The target is a DUF3168 domain-containing protein from Pseudomonadota.

Target sequence: MTSAALELQKALLARLKADNSLEKLVSGRIYDRVPPKAEFPYVTLGSSNIYDWSTATERGSEHLFTLNIWNRASGRKSVFEIMNVIEQLLMPRQLALNGHRLINLDLQYSQARAEDNRDGYLGMLRYRAVTEEIPA

Starting minibinder sequence: NDDDSPENLAYVFMIWKFPKAGSVSVDLTKRAFKRVMAFFDDNPEASEEEMVEEILKVAEEDGAEAIYEPN

This is the structural model for those sequences.
Amino acid sequence: MTSAALELQKALLARLKADNSLEKLVSGRIYDRVPPKAEFPYVTLGSSNIYDWSTATERGSEHLFTLNIWNRASGRKSVFEIMNVIEQLLMPRQLALNGHRLINLDLQYSQARAEDNRDGYLGMLRYRAVTEEIPA
Amino acid sequence: NDDDSPENLAYVFMIWKFPKAGSVSVDLTKRAFKRVMAFFDDNPEASEEEMVEEILKVAEEDGAEAIYEPN
């Protein structure tokens, strides 16, 4: 049995890296861990909280996670463009999870703001996903 | 304490977009922004309406004028 959190993370990164529109915007800069001196813009998988979402008959998990979009302070427009592409990309809920079934994937809210400590502009997408284990 | 430091009283322009409720934009102090995000973190089941209400409440207490554009 594979971890729901790991499989969701793998599927998210794979889906984002495969999309041509997002590739054109970020040049493939989609990271779990930001490399040293990463160039802007880039996308990261941010914080994640996972809770039990089991029913009497199904073992499941609720995942509250963020995707962060970084650019220079002058890059507000591209941050919104990247956020829009990601939102559309995830709307169909078409993630393949090994050993798990994706039940829900819903945008909770998005946020955008200047980030003074990096002379940057930060977009954030907050998502809720529900997964169920597929019995072996 | 750290909440009253000059850095926490500096303003940051924020935009939130909620799929059903609409969008809220406001200049908040970093102190006020931290209060909003603490509410969101502490209340993951909150409805979009409750999240908007919290932003508007914190903005009013911070002396800021929030612009709420409902969907």

All structures and effects on binding described here are computed predictions, not laboratory measurements.

## Round 1: W16F and K17I

On the binder's first strand, W16 rests against target Y109 and Q111, while K17 shares a backbone hydrogen bond with target S110. With W16F and K17I, the design ranks far worse than the start, which remains the parent. No reliable binding mode emerges. The smaller ring may cover the target less well, but the two effects cannot be separated.

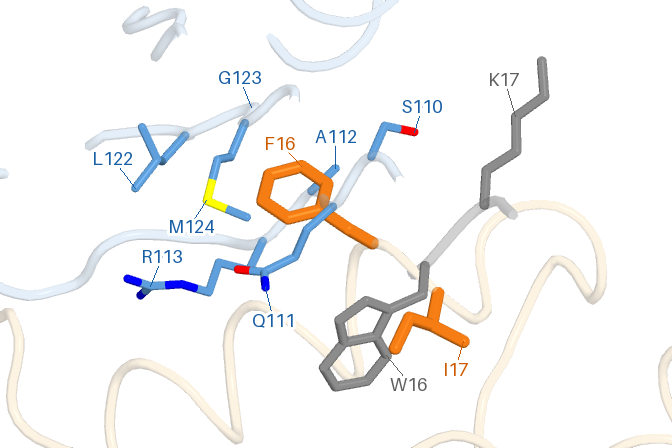
W16F and K17I overlaid on the parent's pose near target S110, Q111 and R113, with old side chains gray, new ones orange and target residues blue. Each close-up shows one of several predicted models, with close polar atoms joined by dashes; the text counts only contacts that most of the models share.

## Round 2: E48L

E48L removes a charge from the binder's second helix, where E48 only grazes target Q108. The predicted loss is large, and the binder's placement becomes uncertain. So slight a contact does not explain this.

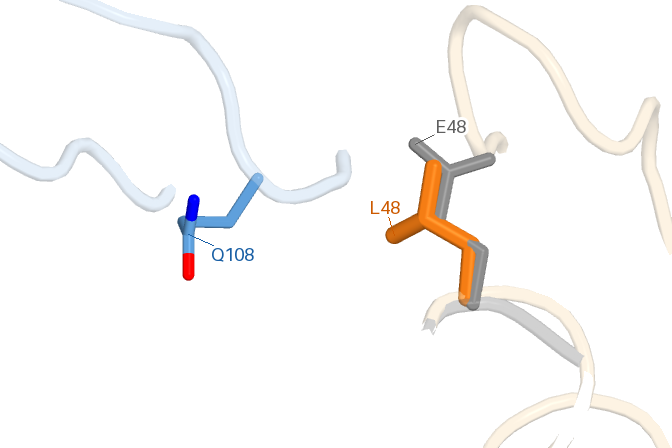
E48L overlaid on the parent's pose beside target Q108.

## Round 3: V12F and F18S

V12F enlarges a strand residue lying against target R113, and F18S removes a loop's ring from target Y109. The modelled interface deteriorates sharply, leaving no dependable pose. Crowding at position 12 or lost aromatic packing at 18 could be responsible.

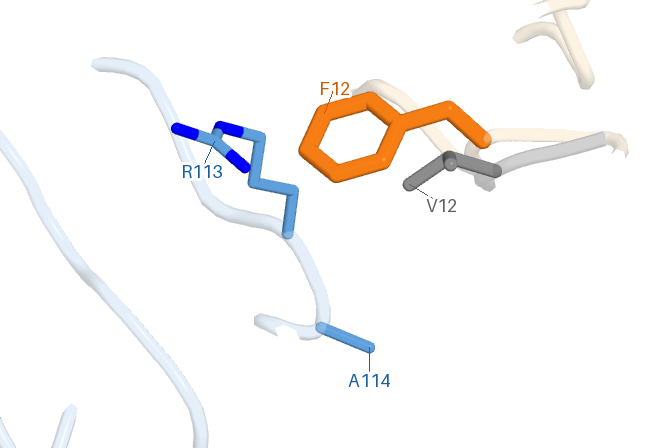
V12F overlaid on the parent's pose near target R113 and A114.

## Round 4: M51F

M51 reaches target Y109 from the binder's second helix. M51F is far inferior by the score, and the model cannot settle on a complex. Flexible methionine may fit a space that a rigid ring cannot.

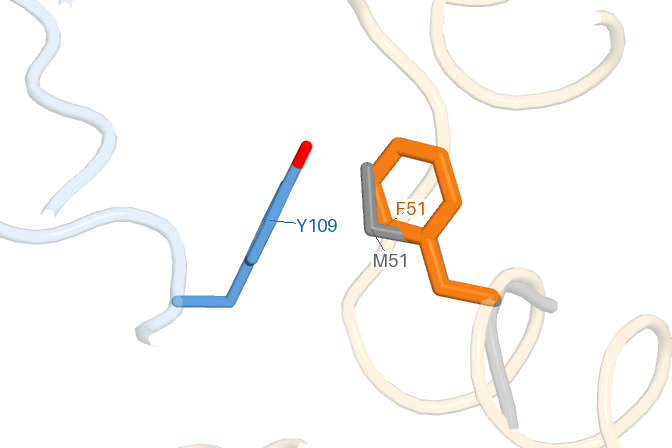
M51F overlaid on the parent's pose beside target Y109.

## Round 5: P19I

P19I replaces a loop proline that touches target L107. The variant ranks far worse and has no convincing placement. Proline restricts the backbone, so it may hold this loop in a shape that suits the target.

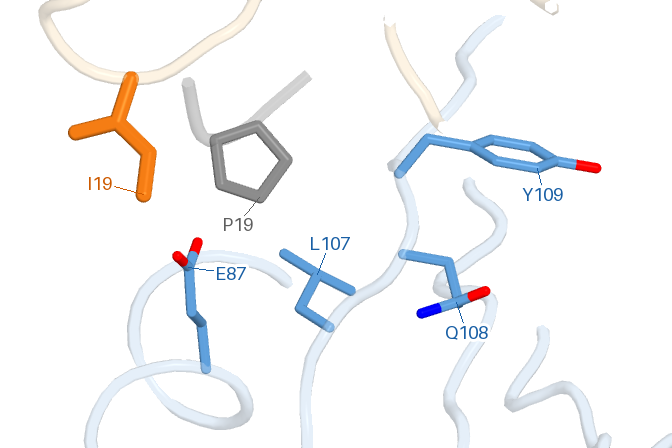
P19I overlaid on the parent's pose near target L107, Q108 and Y109.

## Round 6: F33L and F40S

On the binder's first helix, F33 meets target Q111 and R113, and F40 meets target Y109. Combining F33L and F40S brings a large predicted loss, with no trustworthy pose. Removing both rings probably thins the helix's packing, though neither change is tested alone.

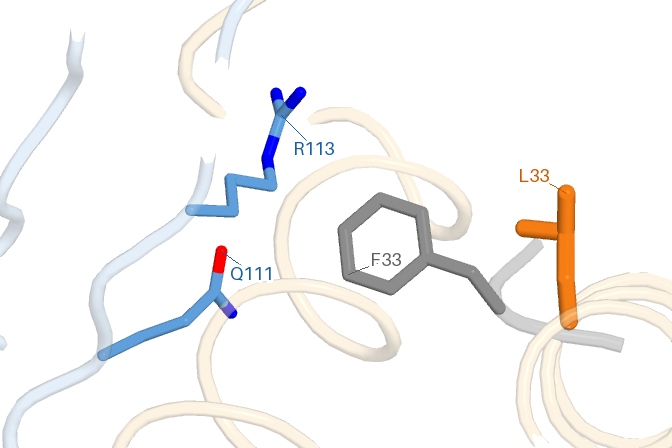
F33L overlaid on the parent's pose near target Q111 and R113.

## Round 7: W16Q and F40W

W16Q and F40W alter two residues that lean on target Y109, with W16 also covering target Q111. The modelled interface deteriorates severely, and the docking is unreliable. Both variants lacking W16 fare badly, which suggests its broad ring matters, but each carries a second change.

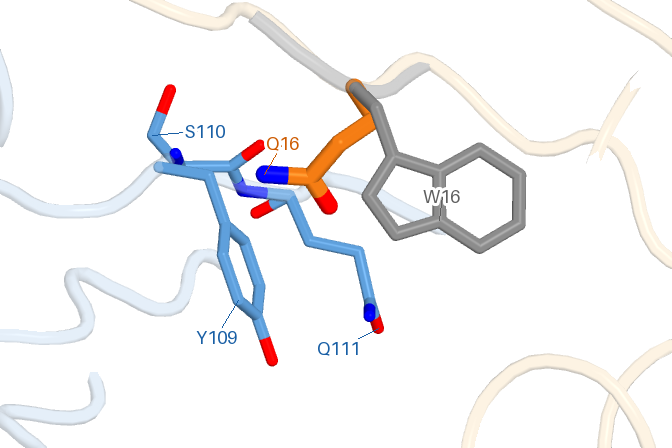
W16Q overlaid on the parent's pose near target Y109, S110 and Q111.

## Round 8: Y11I

Y11I changes a first-strand residue with no consistent target contact. The design ranks better and becomes the parent. I11 has no consistent contact either, so contacts do not explain the gain. Isoleucine's preference for strand conformations may contribute.

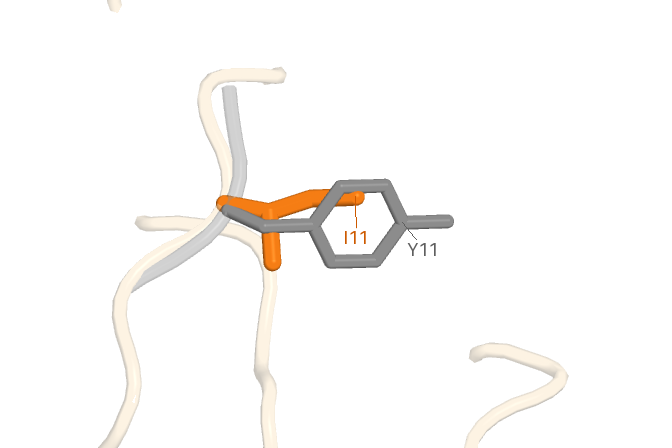
Y11I, with no target residue near enough to draw.

## Round 9: F33W and E48L

F33W enlarges the ring lying on target Q111 and R113, while E48L replaces the glutamate brushing target Q108. The pair is far inferior by the score and yields no reliable complex. E48L already produced a large loss alone, so this says little about tryptophan at 33.

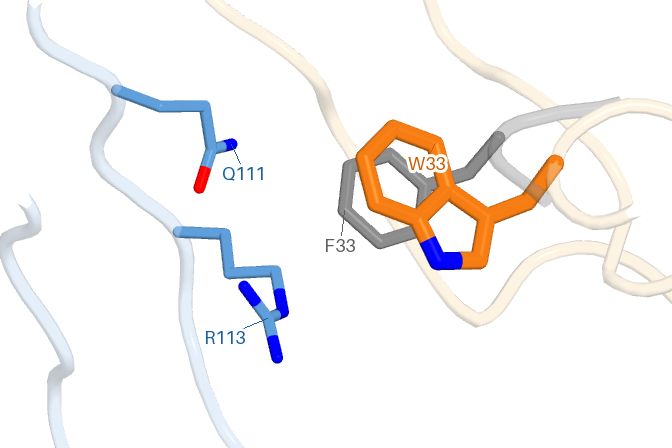
F33W overlaid on the parent's pose near target Q111 and R113.

## Round 10: V12E

V12E puts an acid where valine contacts target R113. The ranking is essentially unchanged, and the parent stays. E12 lies near target D116, also negative, so repulsion may offset any attraction to the arginine.

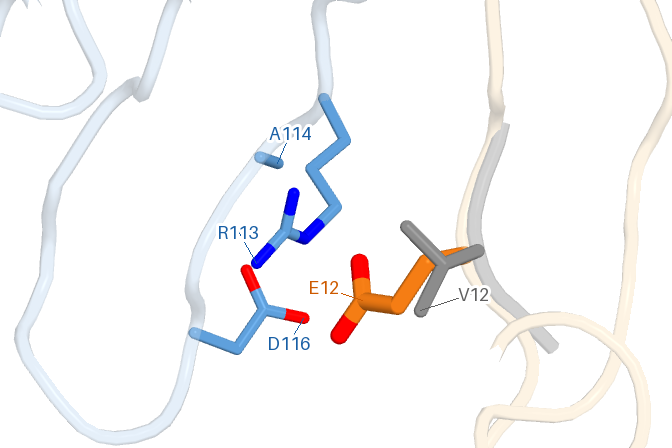
V12E with target R113, A114 and D116.

## Round 11: F13D

F13D replaces a strand ring that only skims target R76, A112, R113 and A114. The modelled interface improves, making this the new parent. D13 forms a backbone hydrogen bond with target A114. Binder I11 gains a hydrogen bond to target D116 and P19 settles against target Q108, although I15 loses contact with target F80. Because the bond at 13 uses only backbone atoms, the benefit may come from shedding bulk and letting the strands pair more closely.

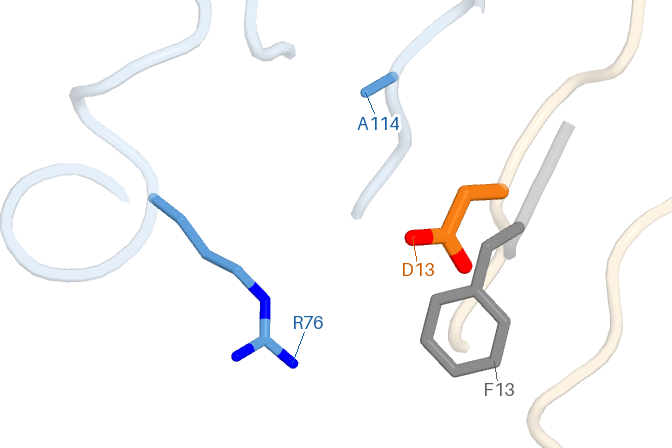
F13D with target R76 and A114.

## Round 12: F40L

F40L swaps a helix ring touching target Y109 for an aliphatic side chain. It ranks level with the parent and is not kept. L40 still reaches Y109, while binder I15 and P19 pick up target F80 and L107, respectively. Hydrophobic contact seems sufficient here without a ring.

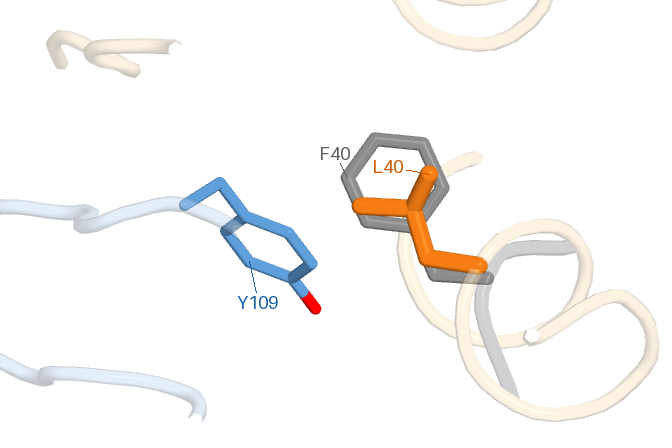
F40L with target Y109.

## Round 13: I15K

I15K introduces a charge at a residue whose backbone pairs with target A112. A large predicted loss follows. That pairing survives, but binder I11 loses its hydrogen bonds to target D116, and V12 loses contact with target E115. Lysine may sit poorly near the target's hydrophobic F80 and positive R76, disturbing the strand farther along.

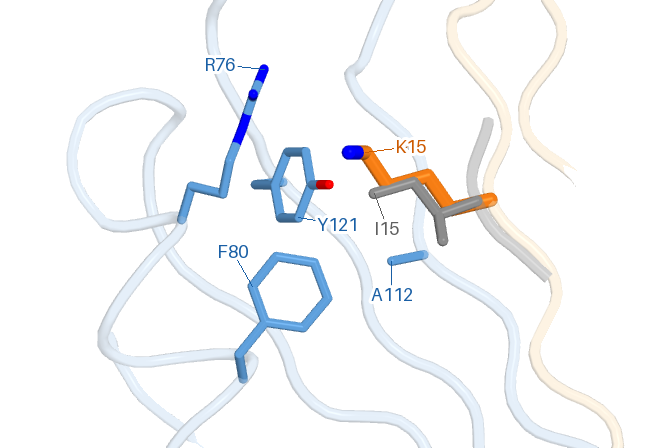
I15K with target R76, F80, A112 and Y121.

## Round 14: D13S and M14V

Binder D13 pairs with the backbone of target A114, and M14 lies across target Q111 and R113. With D13S and M14V, the design is superior by the score, and both changes pass into the parent. The new residues preserve those contacts, and binder I11 now also nestles against target D116. Compact serine and strand-favoring valine may seat the strand better, though neither can be credited separately.

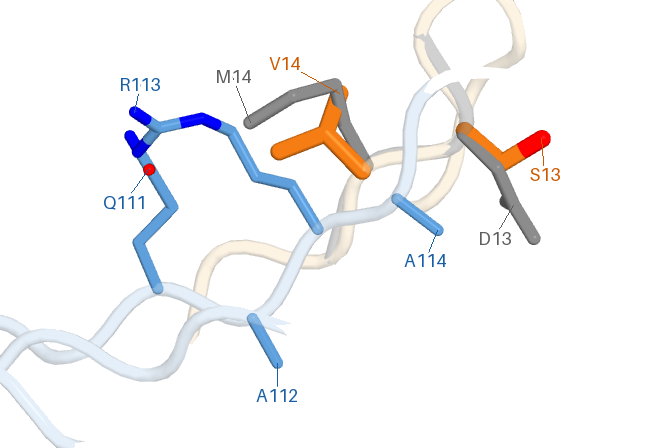
D13S and M14V with target Q111, A112, R113 and A114.

## Round 15: F40Y

F40Y adds a hydroxyl to the helix ring beside target Y109. The modelled interface holds steady, so the parent keeps F40. Y40 makes the same contact, suggesting that the hydroxyl is tolerated but adds little.

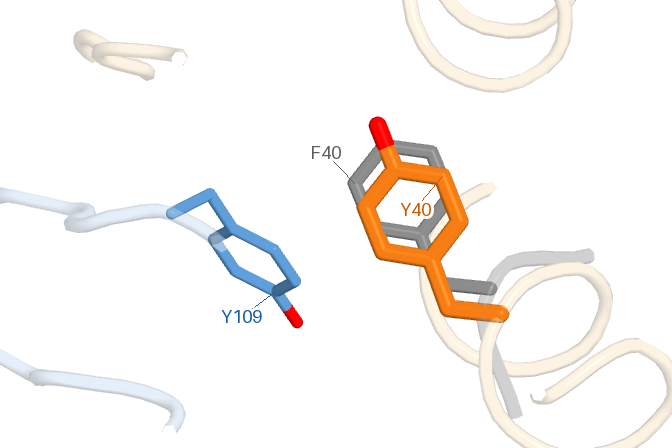
F40Y with target Y109.

## Round 16: V14W and P44W

V14W enlarges the strand residue on target Q111 and R113, and P44W replaces a loop proline touching target L64. The variant ranks far worse. Both tryptophans retain those contacts, with W14 adding target A112 and W44 adding target E62 and R128. Binder W16 and M37 also gain interactions with target Q111. However, I11 loses both its hydrogen bonds and its packing with target D116. The extra bulk may pry that end of the strand away, at a cost the added contacts cannot repay.

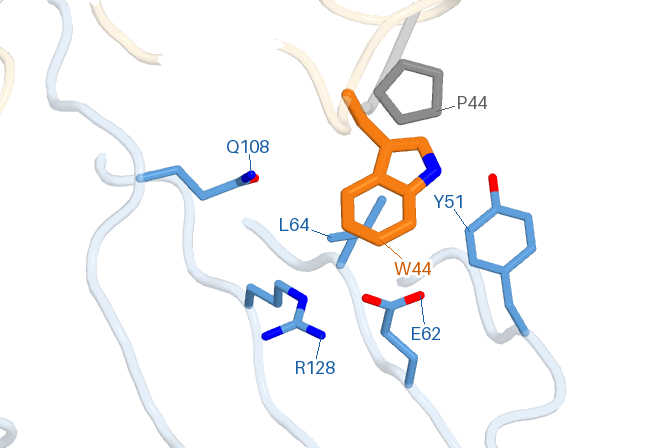
P44W with target Y51, E62, L64, Q108 and R128.

## Round 17: I11H and F18A

I11H alters the residue bonded to target D116, and F18A trims a ring resting on target Y109. The result is a predicted loss. The binder adopts a different pose, with H11 just brushing target E87 and S110, and A18 making no lasting contact. Weakening both ends of the binding strand may allow this shift.

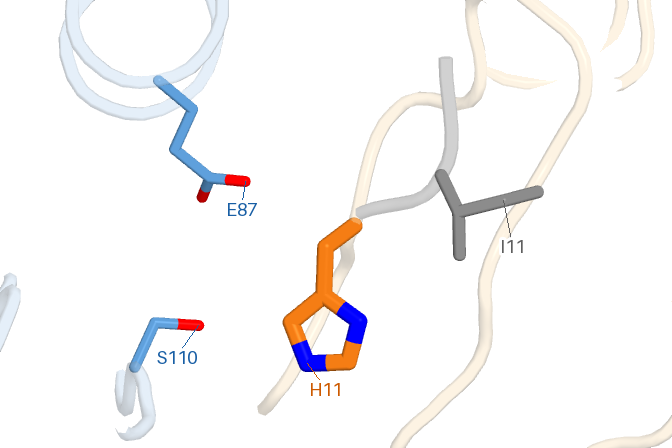
I11H near target E87 and S110, with the parent overlaid on the new pose.

## Round 18: V14L and K17Y

V14L lengthens the side chain against target Q111 and R113, while K17Y changes the residue paired with target S110. The two designs are comparable by the score, and the parent stands. Those contacts persist and Y17 reaches target F80, but binder I11 loses its packing and some hydrogen bonding with target D116. The gain and loss may cancel.

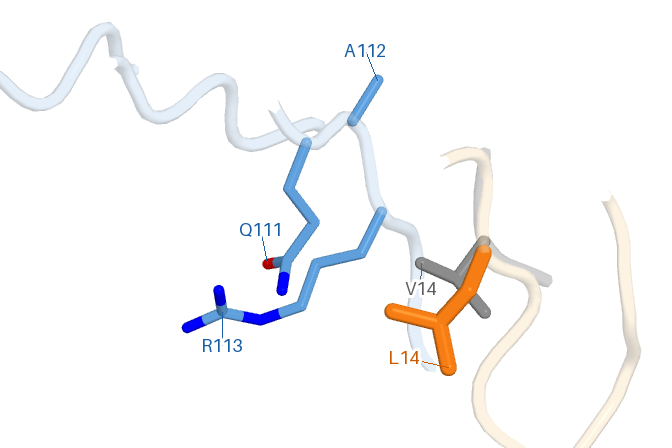
V14L with target Q111, A112 and R113.

## What this target wants

The best design comes from round 14. It carries Y11I, F13S and M14V, ranks far better than the start, and has a confidently predicted interface.

Final sequence: NDDDSPENLAIVSVIWKFPKAGSVSVDLTKRAFKRVMAFFDDNPEASEEEMVEEILKVAEEDGAEAIYEPN

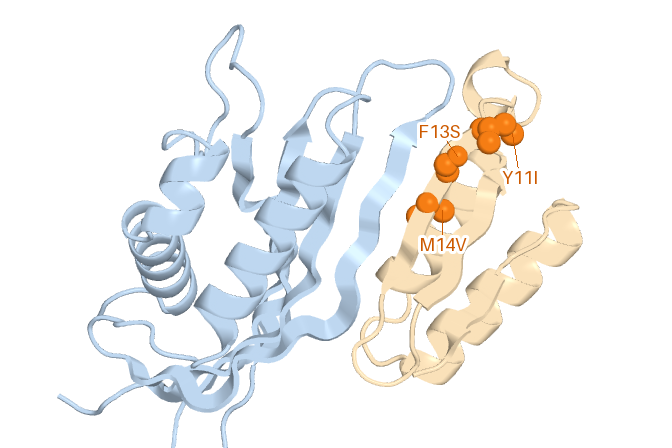
The final complex, with the target pale blue, the binder pale orange and side chains that differ from the start as orange spheres.

The predictions favor a binder strand whose residues 11, 13, 15 and 17 pair through their backbones with target D116, A114, A112 and S110, respectively. Along it, they prefer isoleucine at 11 and 15, a small polar residue at 13, and a modest aliphatic one at 14.

Around that strand, the favored design gathers binder W16, F18, F40 and M51 on target Y109, with leucine or tyrosine also acceptable at 40. Binder F33 covers target Q111 and R113, and prolines 19 and 44 touch target Q108 and L64. Binder E7 and K30 form salt bridges with target R118 and E115, though their contribution is untested.

The predictions disfavor lysine at 15, isoleucine at 19, leucine at 48 and phenylalanine at 51. Less directly, the paired changes warn against stripping rings from 16, 18 or 33, and against adding bulk that costs the strand its hold on target D116.